# Side-chain replacements in a minibinder for a DUF433 protein

Our target was a bacterial DUF433 domain-containing protein.

Target sequence: MTAEAPVIHRDPEILGGTRVFVGTRVPMKTLLDYLEVGDSLDEFLDYFPSVGREQAIAALEMDASKR

Starting binder: SKAEKAELRELIKKAGLSKEELKEIQKAVLSSGDPHEKDKEKEAQKAFNAIIKAADKLGAGEIKDFAKRLFAKIPDIDEIILIFNTVLDEAIAQ

Every structure and binding effect described here was computed, and none was measured.

## Around the target's L15 and R25

We began with D78E, in the binder's fifth helix. Set against the starting design, its predicted binding was superior. The aspartate had rested against the target's I14 and L15 and hydrogen-bonded to the backbone of L15 and G16. Glutamate kept the L15 bond, lay against E13 and formed a salt bridge with R25, probably thanks to its extra methylene. This became our working design.

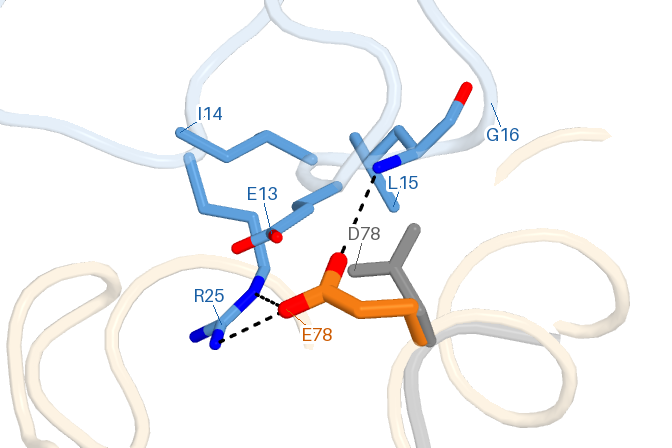
D78E, with the old side chain in gray, the new one in orange, and target residues E13, I14, L15, G16 and R25 in blue. Dashes in these pictures mark polar contacts in a single prediction; the text follows the consensus of the predictions, so the two can differ.

Round two brought E43Y, in the third helix, and the computed strength of binding shrank. Tyrosine lay against the target's R25 and hydrogen-bonded to it, and the backbone of binder G33 gained a bond to that arginine too. But the glutamate's salt bridge to R25 was gone, and apparently it had been worth more.

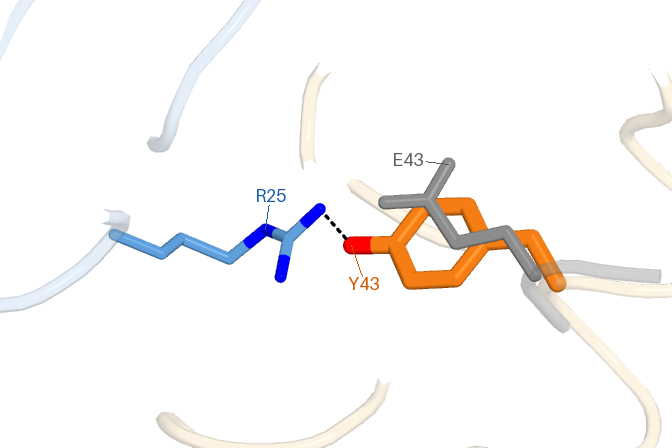
E43Y beside the target's R25.

Next came E78R. Taken on its own, it appeared to disfavor modelled binding severely. The variant could not be placed reliably on the target, so we had no new contacts to read. Swapping a salt-bridge partner of the target's R25 for another positive charge plausibly turned attraction into repulsion.

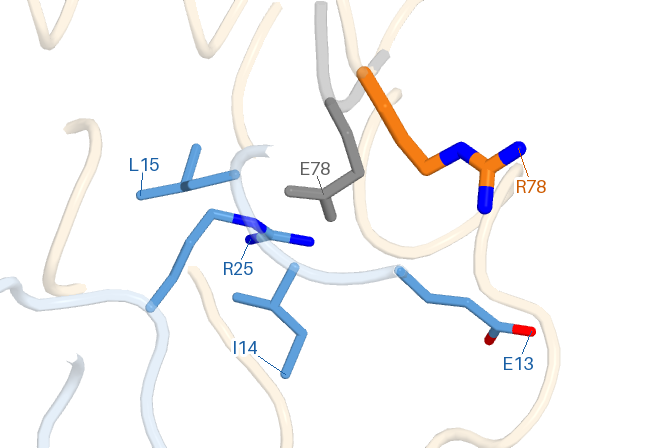
E78R laid onto the earlier design's pose, with target residues E13, I14, L15 and R25.

## The target's aromatic residues and the helix bearing D33

So here was the deal with round four, E24D in the second helix: it was predicted to bind about the same. Both acids only grazed the target's Y47, so shortening the side chain had little to disturb. We kept E24.

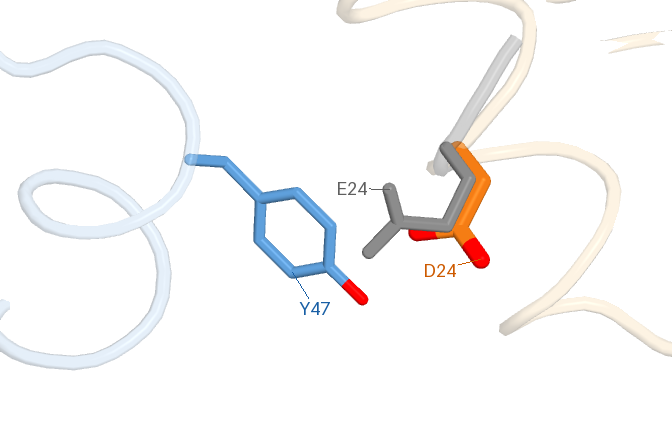
E24D near the target's Y47.

Round five paired L30V with D89N, and the variant was expected to bind less avidly than the working design. Valine still met the target's V26 and F48 but lost leucine's contact with P27. Asparagine removed a negative charge beside the target's D33 and hydrogen-bonded to its T30. Elsewhere, binder P35 gained contact with target R25, and binder N85 with target P27. The smaller valine may have filled its site poorly, though this round could not separate the two replacements.

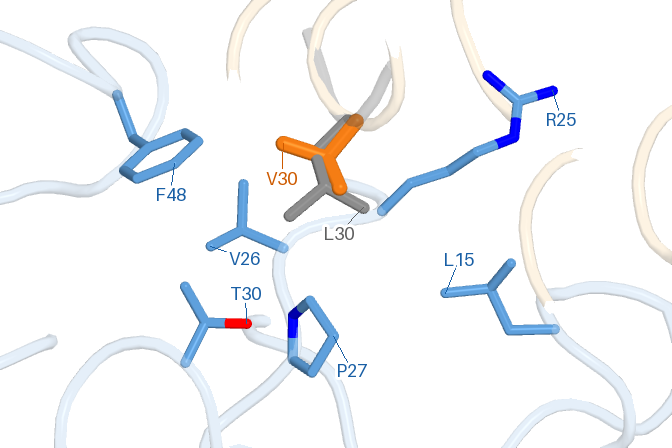
L30V among target residues V26, P27, T30 and F48.

Then we had D89S, in the fifth helix. Compared with the working design, its computed binding came out superior. The aspartate had sat close to the target's D33, acid beside acid, whereas serine only brushed that residue. The gain probably came from relieving repulsion, which needs no new bond at all. S89 was carried forward.

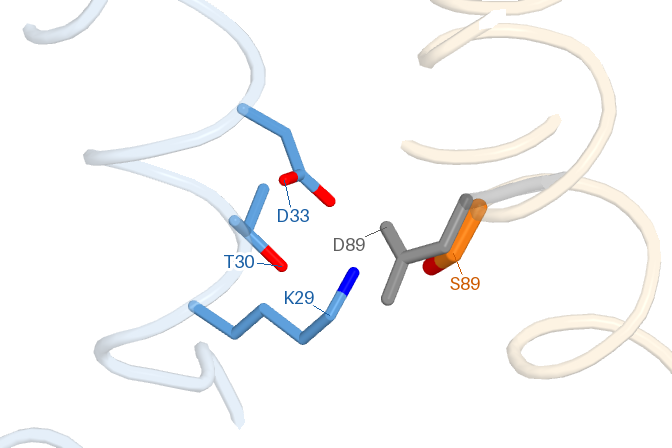
D89S with the target's K29, T30 and D33.

Round seven combined Q26W and I81W, and predicted binding strength fell sharply. Binder Q26 had hydrogen-bonded to the target's Y34, and binder I81 had nestled against its L15 and R25. With the tryptophans, no dependable complex emerged. Their bulk may have crowded the interface, but we could not tell whether one or both were responsible.

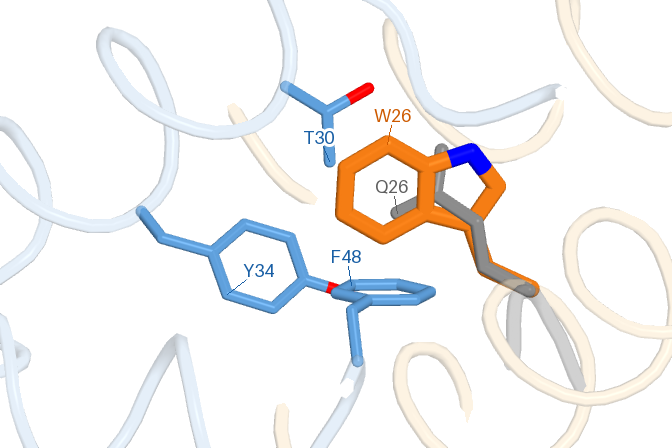
Q26W superimposed on the earlier design's pose, with target residues T30, Y34 and F48.

In round eight, L30F and I77L, taken as a pair, appeared to disfavor computed binding. Phenylalanine kept leucine's contacts with the target's P27 and F48 and extended to L15, R25 and V26. Binder position 77 made no lasting contact either way, while binder P35 and E78 gained packing with target G23 and R25, respectively. Notice that broader contact did not mean a better prediction. The contacts alone did not explain the loss.

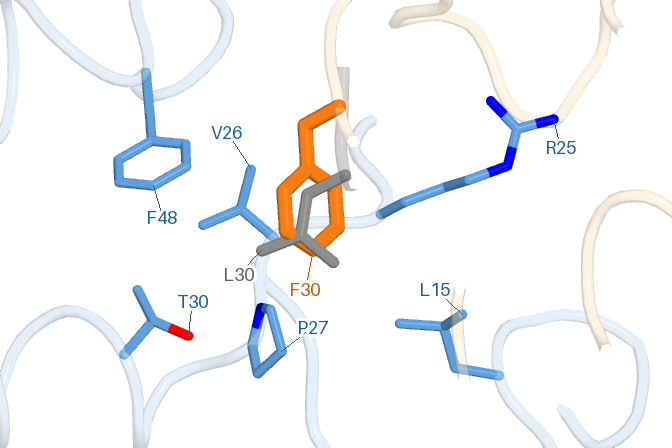
L30F surrounded by the target's L15, R25, V26, P27 and F48.

Here was the story with round nine, E20K plus A93L: the variant was predicted to bind better. Binder position 20 only skimmed the target's Y47, before and after. At 93, alanine had hardly reached the target's D33 and V37, while leucine settled against D33 and E36. Its binder neighbor I92 shifted from target Y34 to V37. Added packing may have helped, as may less negative charge facing an acidic target, but neither was isolated. Both replacements joined the working design.

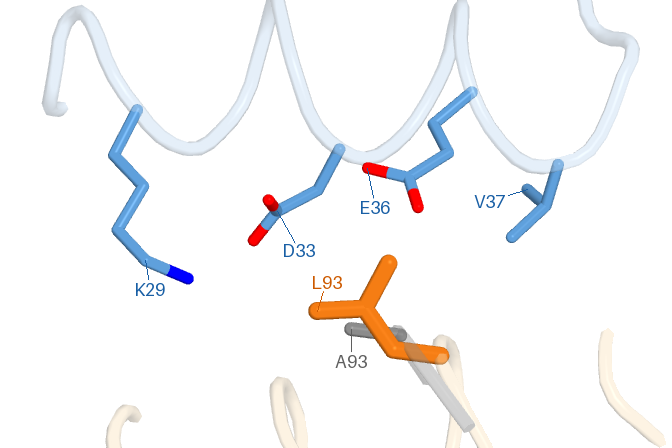
A93L alongside target residues K29, D33, E36 and V37.

## The surface around the target's R25, P27 and F48

Round ten put L30Y together with L93D, and this variant was expected to bind far less avidly than the working design. Binder L30 had lain against the target's P27 and F48, and binder L93 against its D33 and E36. The variant gave no trustworthy bound arrangement. A large polar ring in a nonpolar site could have been the trouble, and so could an acid facing acids.

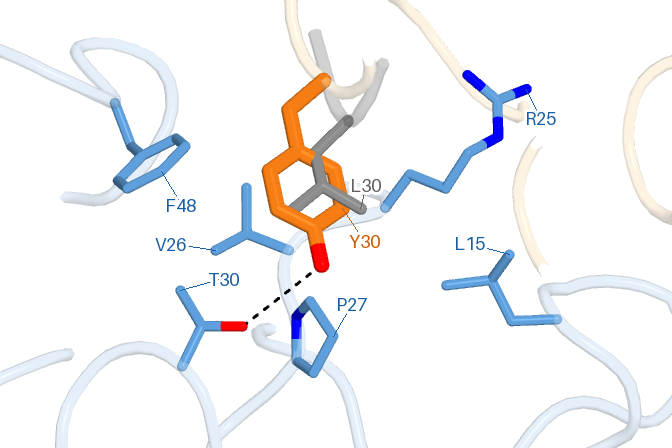
L30Y with target residues R25, V26, P27 and F48.

Round eleven set L30F plus E78D against the working design, and modelled binding was inferior. The ring added the target's R25 and V26 to leucine's contacts. Aspartate stayed with target L15 but gave up the salt bridge to R25. Binder I81 also lost touch with R25, although binder K27 gained a hydrogen bond to the backbone of target D46. Reversing round one probably cost something, and the phenylalanine may have too.

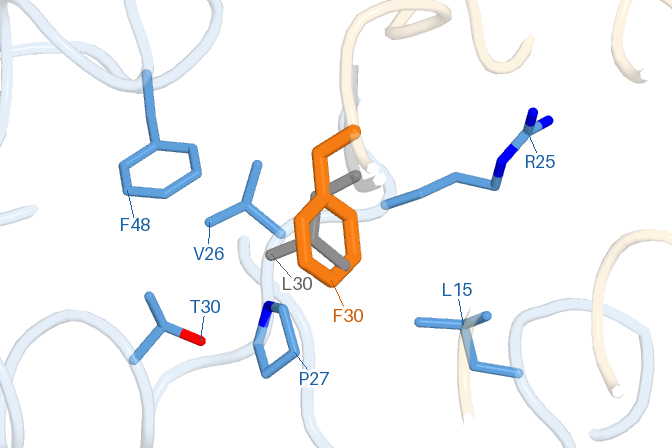
L30F amid the target's L15, R25, V26, P27 and F48.

With S31G and A47V, in round twelve, the predicted strength of binding grew. Serine had lightly touched the target's Y47 and F48, and glycine brushed only F48. Valine, in the binder's third helix, just reached target R25, where alanine had made no consistent contact. Binder K27 gained a hydrogen bond to the backbone of target D46. Such faint direct contacts explained little, though the helices may have seated a little differently. We carried both replacements forward.

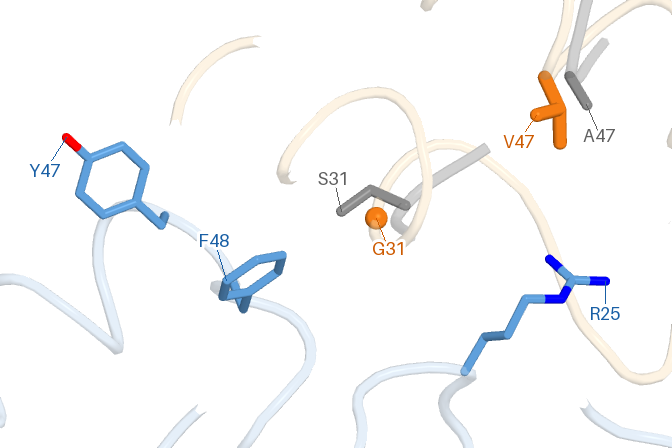
S31G and A47V near the target's R25, Y47 and F48.

Round thirteen brought Q26M and I81D. Taken together, they appeared to disfavor predicted binding strongly. Methionine lost glutamine's hydrogen bond to the target's Y34. Aspartate formed a salt bridge with target R25 but surrendered isoleucine's packing against L15 and R25. Binder K27 also lost its bonds to the backbone of target D46 and Y47, and binder P35 parted from target I14. The new charge pair evidently could not cover those combined losses.

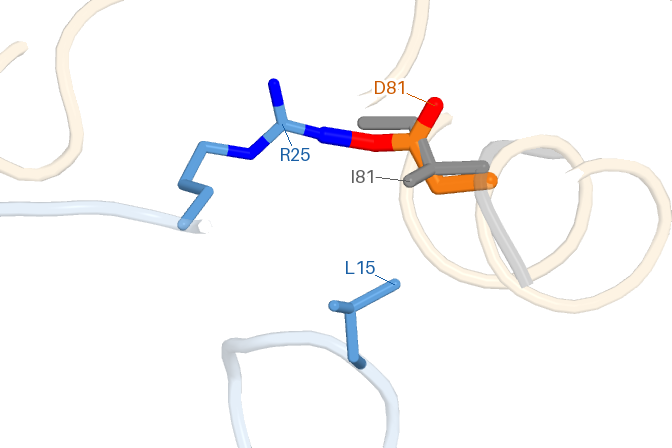
I81D beside the target's L15 and R25.

So what about L30F alone, in round fourteen? It was modelled to bind far worse. This time phenylalanine met the target's P27 and F48, just as leucine had, while binder K27 lost its bond to the backbone of target D46. Perhaps the rigid ring nudged the second helix out of place. Along with the valine and tyrosine variants, this suggested a site particular about shape as well as hydrophobicity.

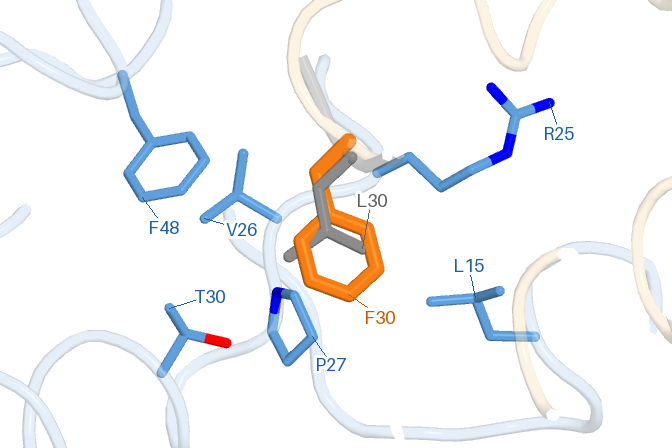
L30F shown with target residues V26, P27, T30 and F48.

## The acidic stretch from the target's D33 to D39

The next variant, K19Y in the second helix, was expected to bind less avidly than the working design. Lysine had only glanced off the target's V37, whereas tyrosine leaned on V37 and D39 and hydrogen-bonded to D39. Those additions did not account for the outcome. One possibility was that lysine's charge had attracted this acidic surface from a distance.

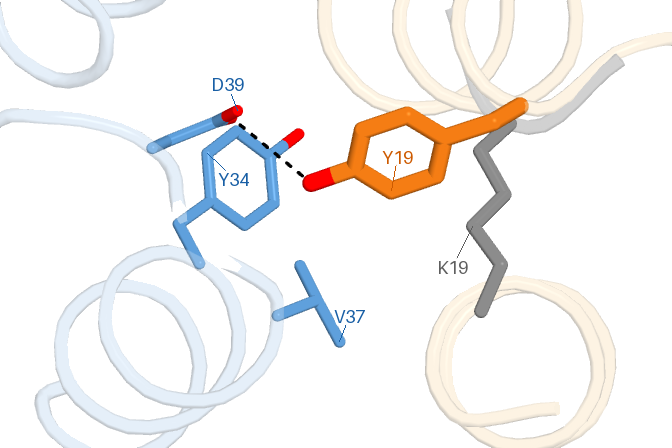
K19Y near target residues Y34, V37 and D39.

In round sixteen we compared L93Y with the working design, and its computed binding was far inferior. Both side chains rested on the target's D33, but with tyrosine, binder K27 lost its bonds to the backbone of target D46 and Y47. The larger ring may have shifted the binder enough to disturb another helix's contacts.

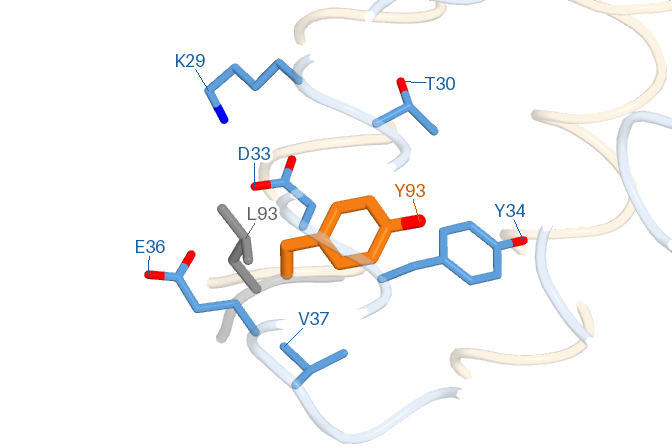
L93Y with the target's D33, Y34, E36 and V37.

Round seventeen was S89A, which on its own appeared neutral for predicted binding. Alanine, like serine, made only slight contact with the target's D33. The hydroxyl thus seemed dispensable, supporting the idea that removing the acid was what had mattered. We kept S89.

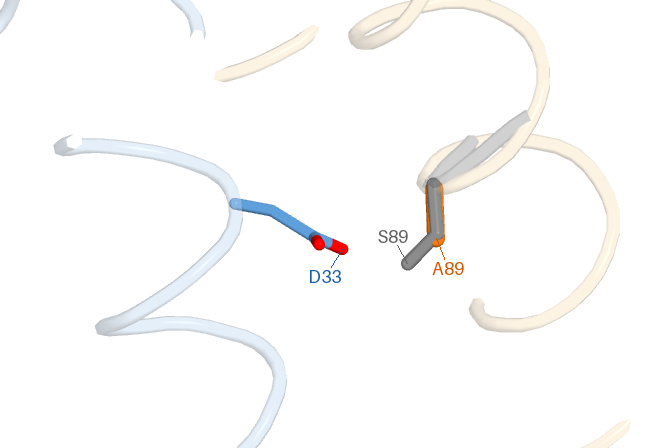
S89A next to the target's D33.

## The interface as a whole

The best design in the series was the one from round twelve. It carried E20K, S31G, A47V, D78E, D89S and A93L, and was predicted to bind far better than the start.

Final binder: SKAEKAELRELIKKAGLSKKELKEIQKAVLGSGDPHEKDKEKEAQKVFNAIIKAADKLGAGEIKDFAKRLFAKIPDIEEIILIFNTVLSEAILQ

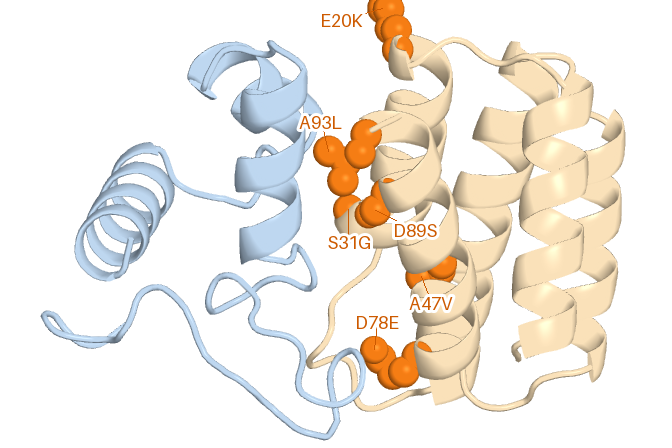
The final complex, with the target in pale blue, the binder in pale orange, and side chains that differ from the start as orange spheres.

So what did this target want? Around its R25, the predictions favored glutamates at binder positions 43 and 78, each forming a salt bridge. Nonpolar packing accompanied them, with binder I81 and L82 against target L15, and binder P35 against target I14 and T24.

On the binder's second helix, they favored leucine at 30, fitted against the target's P27 and F48. Binder Q26 hydrogen-bonded to target Y34, binder K23 paired with target D39, and binder K27 held the backbone of target D46 and Y47. Keep in mind that the binder's K23, K27, P35 and L82 were never varied, and its Q26 and I81 changed only together.

Along the target's acidic helix, the predictions favored a small neutral residue at binder position 89 and leucine at 93, with binder I92 resting on target V37. The binder's K20, G31 and V47 came in favorable pairs, so their individual worth remained unknown.

And what to avoid? The predictions went against phenylalanine at binder position 30, tyrosine at 19, 43 or 93, arginine at 78, and aspartate at 89. Every variant that introduced an aromatic ring fared worse, even when it added contacts. What the predictions favored was complementary charge and moderately sized side chains that fit.